The target is a DUF1259 domain-containing protein from Paenibacillaceae.

Target sequence: MAMTTPSALCEQFARILGGSAEVVNGVCTVTRIRNNLRPLIQNRRTQSILAIAAFFSFEDLDSRGNALNLGETVILQEEINPFISALRAQGIEVTALHNHWLFDSPRLMFIHFKSVEPPLRFAVKAAAAFRVLTNKTVTGNQSVGSGTWSKSSKSWGKCGCSKSRSKGRSGGTSRSWGAMTMSVKGKAVRRTVKISRTAKPVRRK

Starting minibinder: PSPRDKALDLMAELVLAVNNGDSPAVIREKLEQFADHLEENFGNQPDVKGGLYMAMFNVLTDDELAHIEEIVQ

The predicted pose of the binder on its target:
Amino acid sequence: MAMTTPSALCEQFARILGGSAEVVNGVCTVTRIRNNLRPLIQNRRTQSILAIAAFFSFEDLDSRGNALNLGETVILQEEINPFISALRAQGIEVTALHNHWLFDSPRLMFIHFKSVEPPLRFAVKAAAAFRVLTNKTVTGNQSVGSGTWSKSSKSWGKCGCSKSRSKGRSGGTSRSWGAMTMSVKGKAVRRTVKISRTAKPVRRK
Amino acid sequence: PSPRDKALDLMAELVLAVNNGDSPAVIREKLEQFADHLEENFGNQPDVKGGLYMAMFNVLTDDELAHIEEIVQ
């Protein structure tokens, strides 16, 4: 009988990665769902882990603390290169990139990565890379007419107008956090890491 | 392990302390261990130090970073 309860190390791995730990086929496995993605597949909304999840695992932990670490995640086309750069900067190998589902909106890609190292070291690297992925809601839009495999034919009647309106108001305070997503790079980072004892701000861009 | 590998290991300890909701004293201790290691080993390499701090900020959420900021004030 394979081990069915996550070890303390597996729970720590999941906690760093922000996902749920489970032992599957004797392997520590973590699932993390990108709930901000609201895609359609063939004009149907999906919440399936086959569409919007990331998965991570480690196995074959040796006496030196190294394991085989595998990861994969759904990723949007515009996120791919920044995510690859973040992974490669940390020494994690990218090993596959492809689509899974035809007729999706938005286009969903799937990227795979791996390392051999201590699992918690891989976990902090992967978690850091995941911050380049958008946290904004991304909602798939149904296609009309020719974009689906619909059999109905529709006339090109007059379109309703579209109008865009913008109201800009600047004003404000910058007390929103400001870290990586808001990209107040060195400034926000320096204030946060300014520990009284030895920390020294970094100004590199 | 290299000094960079040790830094990542210390980062994992800090992140776990924050994620577990450990006391401010424990979180401060882990943060100081990380900061001291970076200064001792990369004090003359601001790009490397900066990259390691940036990696830590990317692992933690904004709320977690705000919590750390309150602790170190």
């Amino acid at each position: 009988m394979a081990m069915t309860t996550p070890s303390a190390l597996c729970e720590q791995f999941a906690r760093i990665l922000g996902g749920s730990a489970e032992v599957v086929n004797g392997v520590c496995t973590v699932t993390r769902i990108r709930n901000n993605l609201r895609p359609l597949i063939q004009n149907r909304r999906t919440q399936s882990i086959l569409a919007i999840a990331a998965f991570f695992s480690f196995e074959d932990l040796d006496s030196r603390g190294n394991a085989l670490n595998l990861g994969e995640t759904v990723i949007l086309q515009e996120e791919i290169n920044p995510f690859i750069s973040a992974l490669r900067a940390q020494g994690i190998e990218v090993t596959a990139l492809h689509n899974h589902w035809l007729f999706d909106s938005p286009r969903l890609m799937f990227i795979h990565f791996k390392s051999v190292e201590p699992p918690l070291r891989f976990a902090v690297k992967a978690a850091a890379a995941f911050r380049v992925l958008t946290n904004k809601t991304v909602t798939g839009n149904q296609s009309v007419g020719s974009g689906t495999w619909s059999k109905s034919s529709k006339s090109w009647g007059k379109c309703g107008c579209s109008k865009s309106r913008s109201k800009g108001r600047s004003g404000g305070t910058s007390r929103s956090w400001g870290a990586m997503t808001m990209s107040v790079k060195g400034k926000a980072v320096r204030r946060t890491v300014k520990i009284s004892r030895t920390a020294k701000p970094v100004r590199r861009k | 392990p290299s000094p960079r590998d040790k830094a990542l290991d210390l980062m994992a300890e800090l992140v776990l302390a924050v994620n577990n909701g450990d006391s401010p004293a424990v979180i401060r201790e882990k943060l100081e261990q990380f900061a001291d290691h970076l200064e001792e080993n990369f004090g003359n390499q601001p790009d490397v130090k900066g990259g390691l701090y940036m990696a830590m900020f990317n692992v933690l959420t904004d709320d977690e970073l705000a919590h750390i900021e309150e602790i170190v004030q």

Every structure and every effect on binding described here comes from computation, and none has been measured.

The first mutant combines A12Y and A55D. The binder's Ala12, on helix 1, rests against the target's Leu120, while Ala55, on helix 3, grazes the target's Gln90 and Ala128. The pair is computed to be strongly unfavorable, so the starting design remains the reference, the best design so far. The mutant cannot be placed reliably on the target. Tyrosine may be too bulky for the alanine's space, or aspartate may bring a charge where it is poorly solvated.

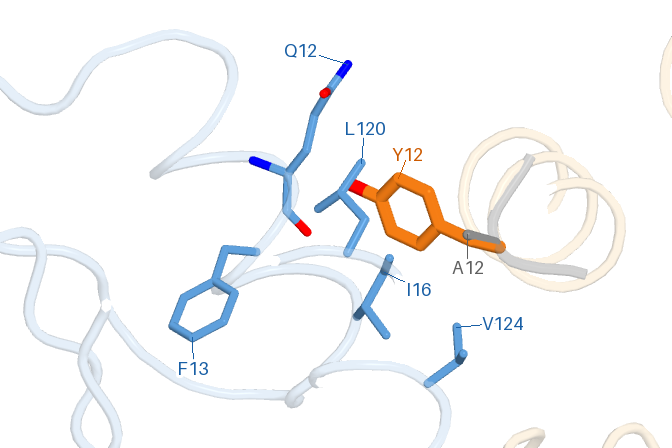
A12Y laid onto the earlier pose, with the old side chain gray, the new one orange, and target residues including Ile16, Leu120 and Val124 blue. The close-ups each come from a single predicted structure, whose polar contacts are dashed; the text follows the consensus of the predictions, so the two can differ.

Next come L16Q, L60F and L65M. The binder's Leu16 lies against the target's Gln12 and Ile16, loop residue Leu60 hydrogen-bonds through its backbone to the target's Arg131, and Leu65 on helix 4 has no consistent partner. This set is also computed to be strongly unfavorable and is dropped. Again no trustworthy pose emerges. Putting a polar amide on a hydrophobic contact at position 16 is a plausible cause, but the three effects cannot be separated.

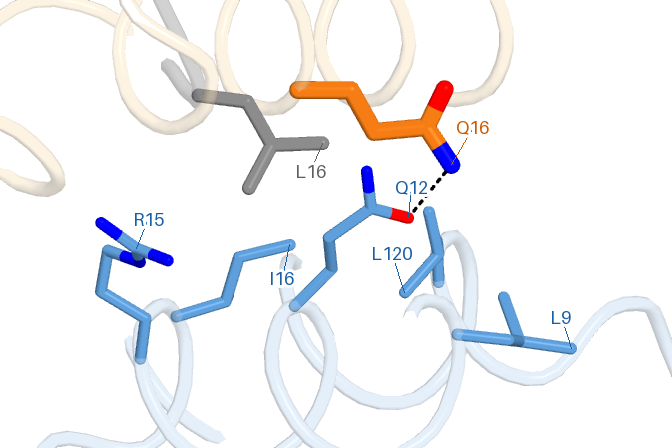
L16Q among the target's Leu9, Gln12, Arg15, Ile16 and Leu120.

D5E lengthens an acidic side chain on helix 1 that forms a salt bridge with the target's Arg121. The mutation is computed to be neutral, and the reference stands. Glutamate keeps the bridge, and a shift in pose brings the binder's Met54 against the target's Arg175. Either acid seems able to reach the flexible Arg121.

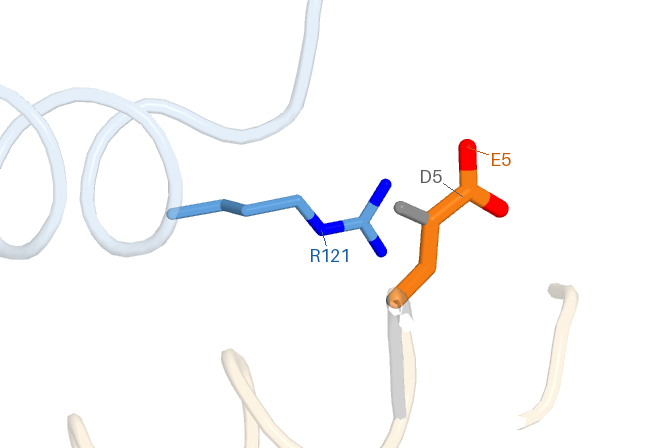
D5E beside the target's Arg121, with the old binder laid onto the new pose.

K49E and F57M both alter helix 3, where Lys49 makes no lasting contact and Phe57 only brushes the target's Val189 and Thr192. Together they are computed to be favorable, and this mutant becomes the reference. In the adjusted pose, Glu49 still has no partner and Met57 lightly touches the target's Arg131 and Met182. These contacts explain little, though a flexible methionine or added negative charge might suit a target rich in lysine and arginine.

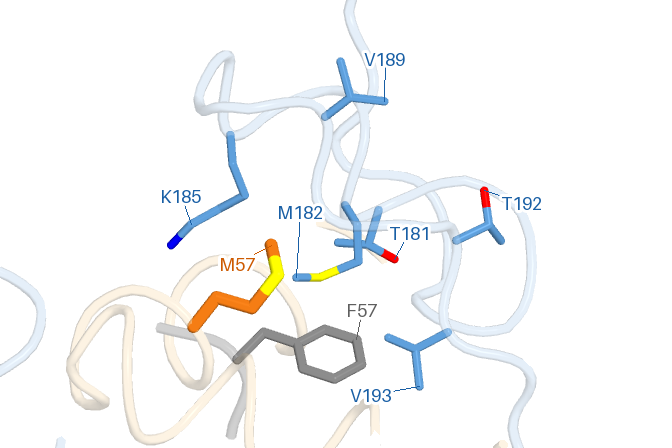
F57M with nearby target residues, including Met182, Val189 and Thr192.

N19R replaces a helix 1 asparagine that leans on the target's Arg15. The change is computed to be strongly favorable and is carried forward. As the pose shifts, the binder's Arg19 still lies against Arg15, bonds to it through its own backbone, and hydrogen-bonds to the target backbone at Arg15 and Ile16. These residues sit near the end of a helix, where carbonyl oxygens are often exposed. A long hydrogen-bond donor probably reaches them well enough to outweigh having two positive charges close together.

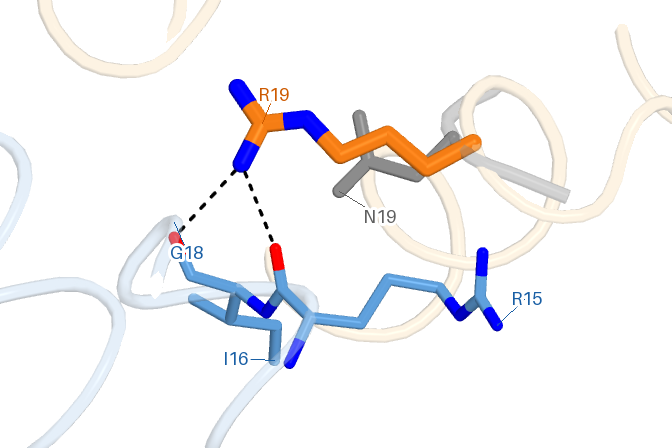
N19R near the target's Arg15, Ile16 and Gly18, with the old binder laid onto the new pose.

On helix 3, Y53W enlarges an aromatic residue that sits against the target's Val189. It is computed to make no real difference and is not kept. The pose moves and tryptophan finds no regular partner, suggesting that the tyrosine's contact contributes little.

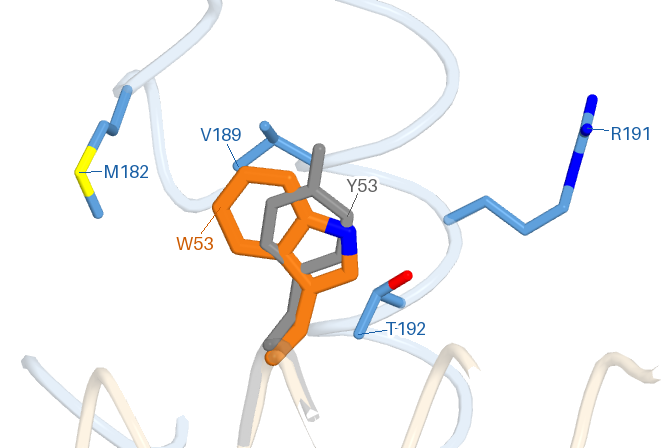
Y53W with the target's Met182, Val189, Arg191 and Thr192.

V48Q puts a polar side chain at a helix 3 position with no persistent target contact. The computed effect is neutral, so valine stays. Gln48 is no more engaged, although in the shifted pose the binder's Met54 meets the target's Ser176 and the backbone of Met57 bonds to the target's Arg175. New contacts need not bring a net gain.

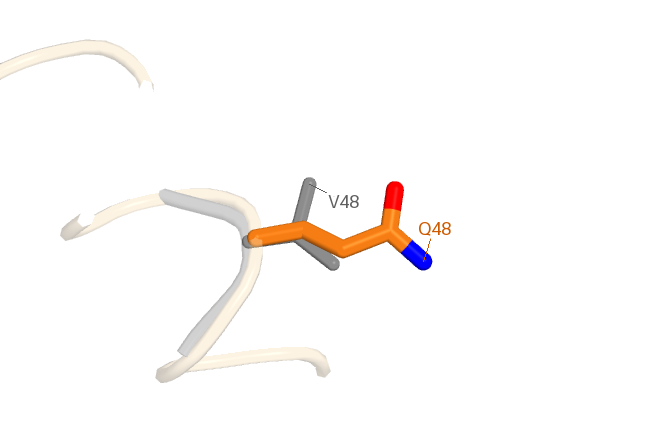
V48Q with the old binder laid onto the new pose and no target residue close enough to draw.

Another mutant joins P1M, D5E and E32D. The binder's Pro1 skims the target's Arg121, Asp5 pairs with that same arginine, and Glu32 on helix 2 has no regular partner. The trio is computed to be neutral, leaving the reference unchanged. All three positions behave as before, while the binder's Leu8 slips off the target's Lys125. The preserved charges may explain why so little changes.

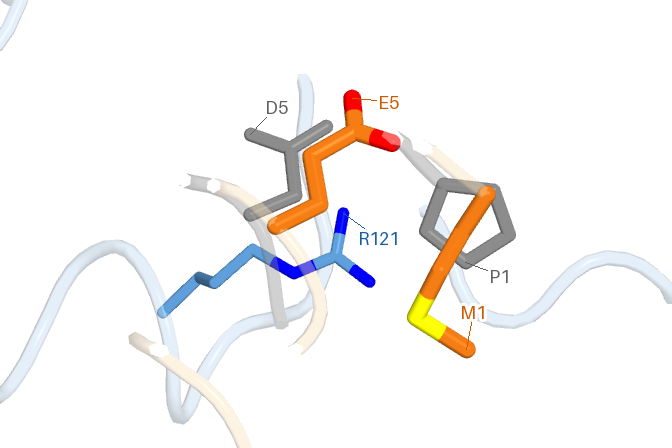
D5E and P1M next to the target's Arg121.

L31F, A55T and T61S arrive together. Neither Leu31 on helix 2 nor Thr61 in the loop holds onto the target, and Ala55 only just reaches the target's Gln90 and Ala128. This combination is computed to be favorable, and all three mutations enter the reference. With the pose adjusted, Phe31 settles against the target's Val184 and Val189, Thr55 hydrogen-bonds to Gln90, and Ser61 grazes the target's Arg131. Both the larger hydrophobic surface and the new hydroxyl at position 55 could help, but neither is tested alone.

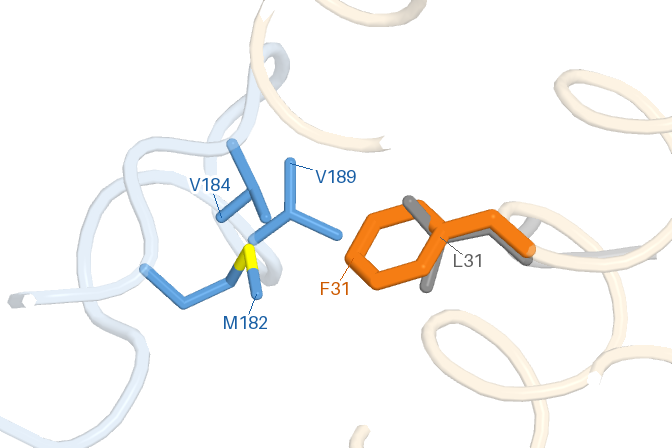
L31F beside the target's Met182, Val184 and Val189.

M57F restores the original phenylalanine, accompanied by V72L on helix 4. In the reference, Met57 now rests on the target's Ile195, and Val72 brushes the target's Val184 and Lys185. The result is computed to be neutral, and neither mutation is retained. Phe57 makes a backbone hydrogen bond to the target's Arg131, Leu72 skims the target's Ser183, and the binder's Asp62 gains a salt bridge to Arg131. Methionine therefore seems dispensable in this setting.

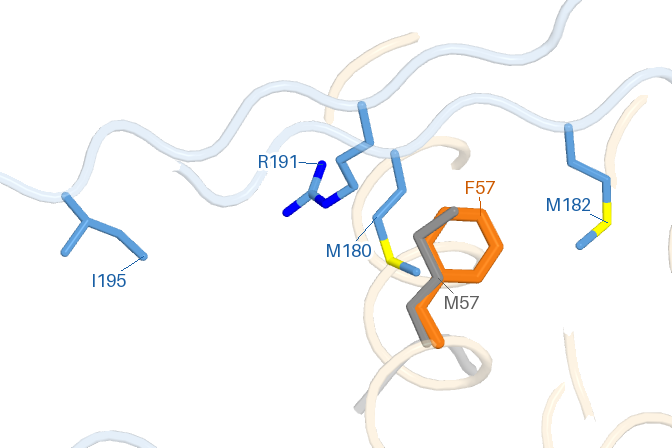
M57F among the target's Met180, Met182, Arg191 and Ile195.

R4Q changes a helix 1 residue that hydrogen-bonds to the target's Gln90, and E39P changes a helix 2 residue in glancing contact with the target's Ala188. Computed to be unfavorable, the pair is discarded. Neither new residue engages the target. The binder's Val59 also loses the target's Val124, Ala127 and Ala128, although the binder's Ala12 and Phe31 pick up contacts. Glutamine may be too short to replace arginine, or proline, which lacks a backbone NH, may distort its helix.

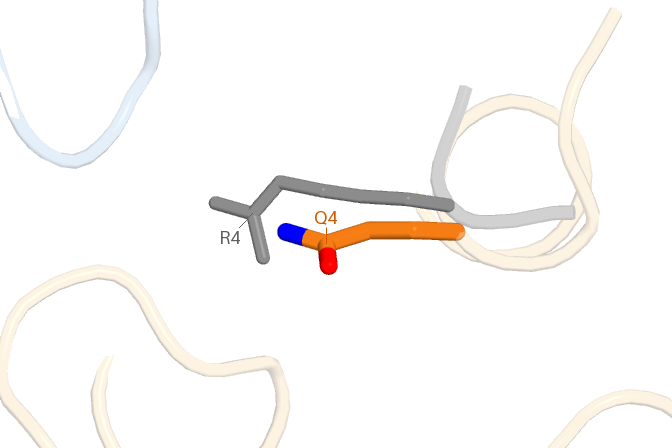
R4Q with the old binder laid onto the new pose and no target residue within drawing range.

In the mutant carrying R28E and S61H, the residues replaced are a helix 2 arginine with no lasting contact and a loop serine at the edge of the target's Arg131. Their replacement is computed to be neutral, so the reference holds. Neither Glu28 nor His61 finds a stable partner, consistent with both positions being peripheral.

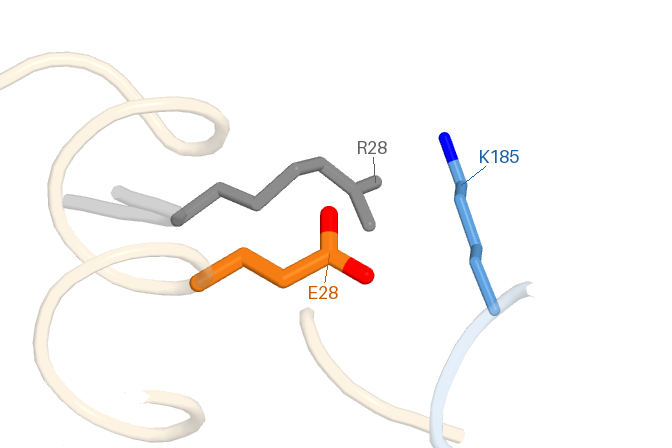
R28E shown with the target's Lys185.

L8F, E39K and L60N span three parts of the binder. Leu8 on helix 1 nestles among the target's Arg121, Val124 and Lys125, Glu39 grazes the target's Ala188, and the Leu60 backbone bonds to the target's Arg131. The mutant is computed to be unfavorable and is set aside. Asn60 keeps the backbone bond and Lys39 has no partner, while Phe8 trades Val124 for the target's Gln90. The binder's Arg4 and Thr55 both lose their hydrogen bonds to Gln90, and new polar contacts elsewhere apparently do not compensate. The ring may crowd this corner, though the other mutations could share the blame.

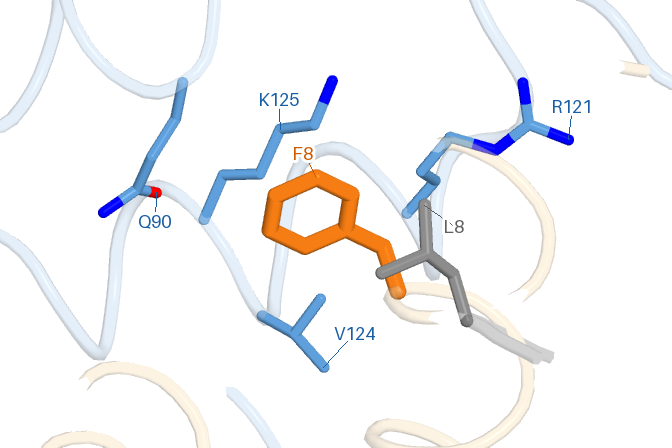
L8F among the target's Gln90, Arg121, Val124 and Lys125.

L8D and R19W alter opposite ends of the helix 1 contact face, where Leu8 covers the patch around the target's Val124 and Arg19 bonds to the target's Arg15 and Ile16. The computed effect is strongly unfavorable, and both are rejected. The binder adopts a different pose, with Asp8 forming a salt bridge to Arg15 and Trp19 lying on the target's Arg121, Val124 and Lys125. The two positions have effectively swapped partners, probably because an acid suits the hydrophobic patch poorly and tryptophan cannot reproduce arginine's hydrogen bonds.

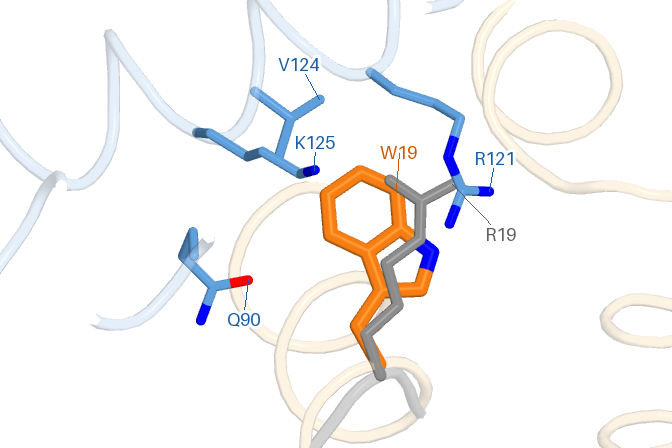
R19W with the target's Gln90, Arg121, Val124 and Lys125, the old binder laid onto the new pose.

M54Q exchanges a helix 3 methionine, which touches the target's Ile195, for a polar residue of similar length. This is computed to be neutral, and methionine stays. Gln54 gives up the contact while the binder's Tyr53 meets the target's Arg191, so the loss seems either minor or offset.

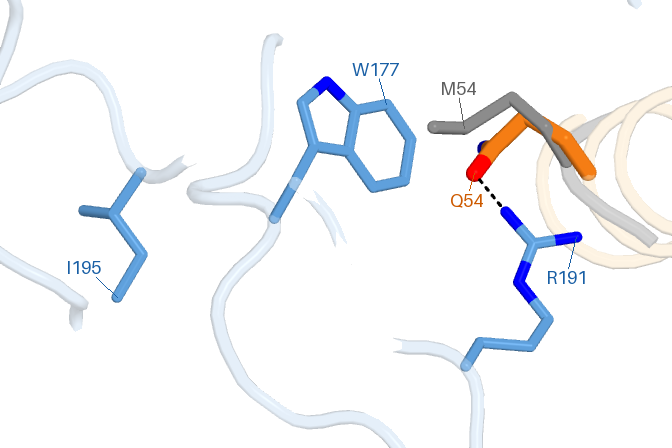
M54Q near the target's Trp177, Arg191 and Ile195.

R28E returns alongside L60I. The binder's Arg28 has no regular partner, and Leu60 uses its backbone to hold the target's Arg131. The two are computed to have essentially no effect and are not adopted. Glu28 remains free, Ile60 keeps the bond, and the binder's Asp62 gains salt bridges to the target's Arg131 and Arg197. Isoleucine appears to be an adequate stand-in for leucine.

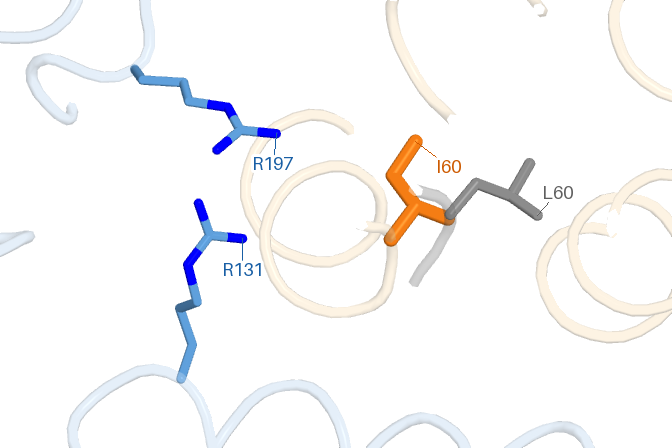
L60I with the target's Arg131 and Arg197.

L60E, on its own, puts an acid at that same loop position, whose backbone bonds to the target's Arg131. The mutation is computed to be unfavorable, so leucine remains. The backbone bond survives, the binder's Asp62 pairs with Arg131, and its Glu69 reaches the target's Met182. These contacts do not account for the decline. Since isoleucine is tolerated, a hydrophobic side chain may help shape the loop.

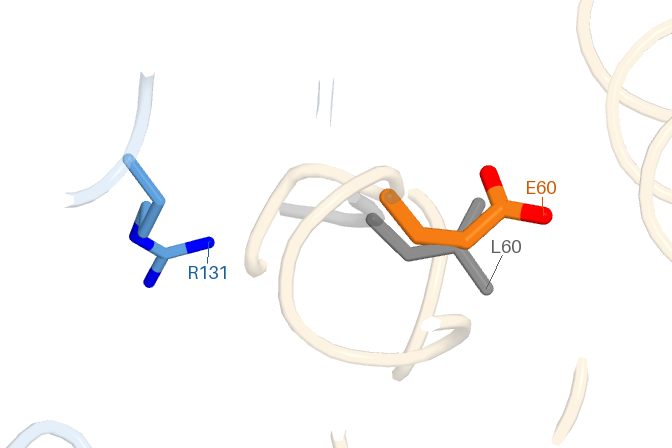
L60E beside the target's Arg131.

The best design overall carries N19R, L31F, K49E, A55T, F57M and T61S. It is computed to be far more favorable than the start, and its interface is predicted with confidence.

Final sequence: PSPRDKALDLMAELVLAVRNGDSPAVIREKFEQFADHLEENFGNQPDVEGGLYMTMMNVLSDDELAHIEEIVQ

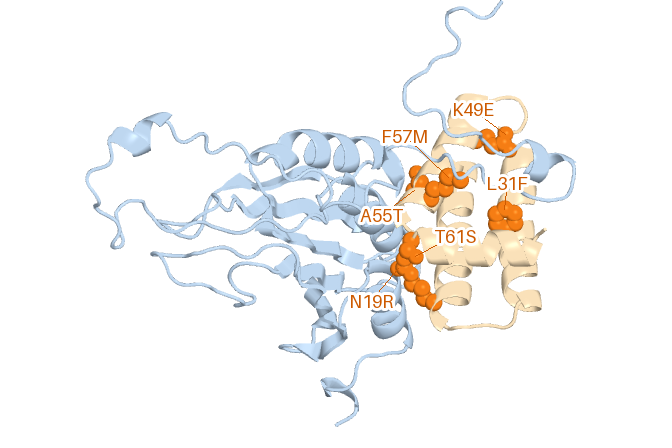
The final complex, with the target pale blue, the binder pale orange and the side chains that differ from the start as orange spheres.

Against this target, the predictions favor a binder whose first helix has a hydrophobic middle and polar ends. In the middle, Leu8 covers the target's Val124, while Val15 and Leu16 cover its Ile16. At one end, acids at positions 5 and 9 pair with the target's Arg121, and Arg4 bonds to its Gln90. At the other, Asn20 bonds to the target's Arg15, and Arg19 reaches the target backbone at Arg15 and Ile16. That arginine is the only gain traced to a single mutation.

Beyond helix 1, the favored design places Val59 on the target's Val124, Ala127 and Ala128, and holds the target's Arg131 with the backbones of Asn58 and an aliphatic residue at position 60. An aromatic ring at 31 facing the target's Val184 and Val189, and a small hydroxyl side chain at 55 facing its Gln90, are supported as part of a group. Binder positions 28, 48, 53 and 54 tolerate the replacements tried.

The predictions argue against glutamate at binder position 60. With less certainty, because these mutations came in combinations, they also discourage bulk at 12, an acid or a ring at 8, a polar residue at 16, tryptophan at 19, an acid at 55, glutamine at 4 and proline within helix 2.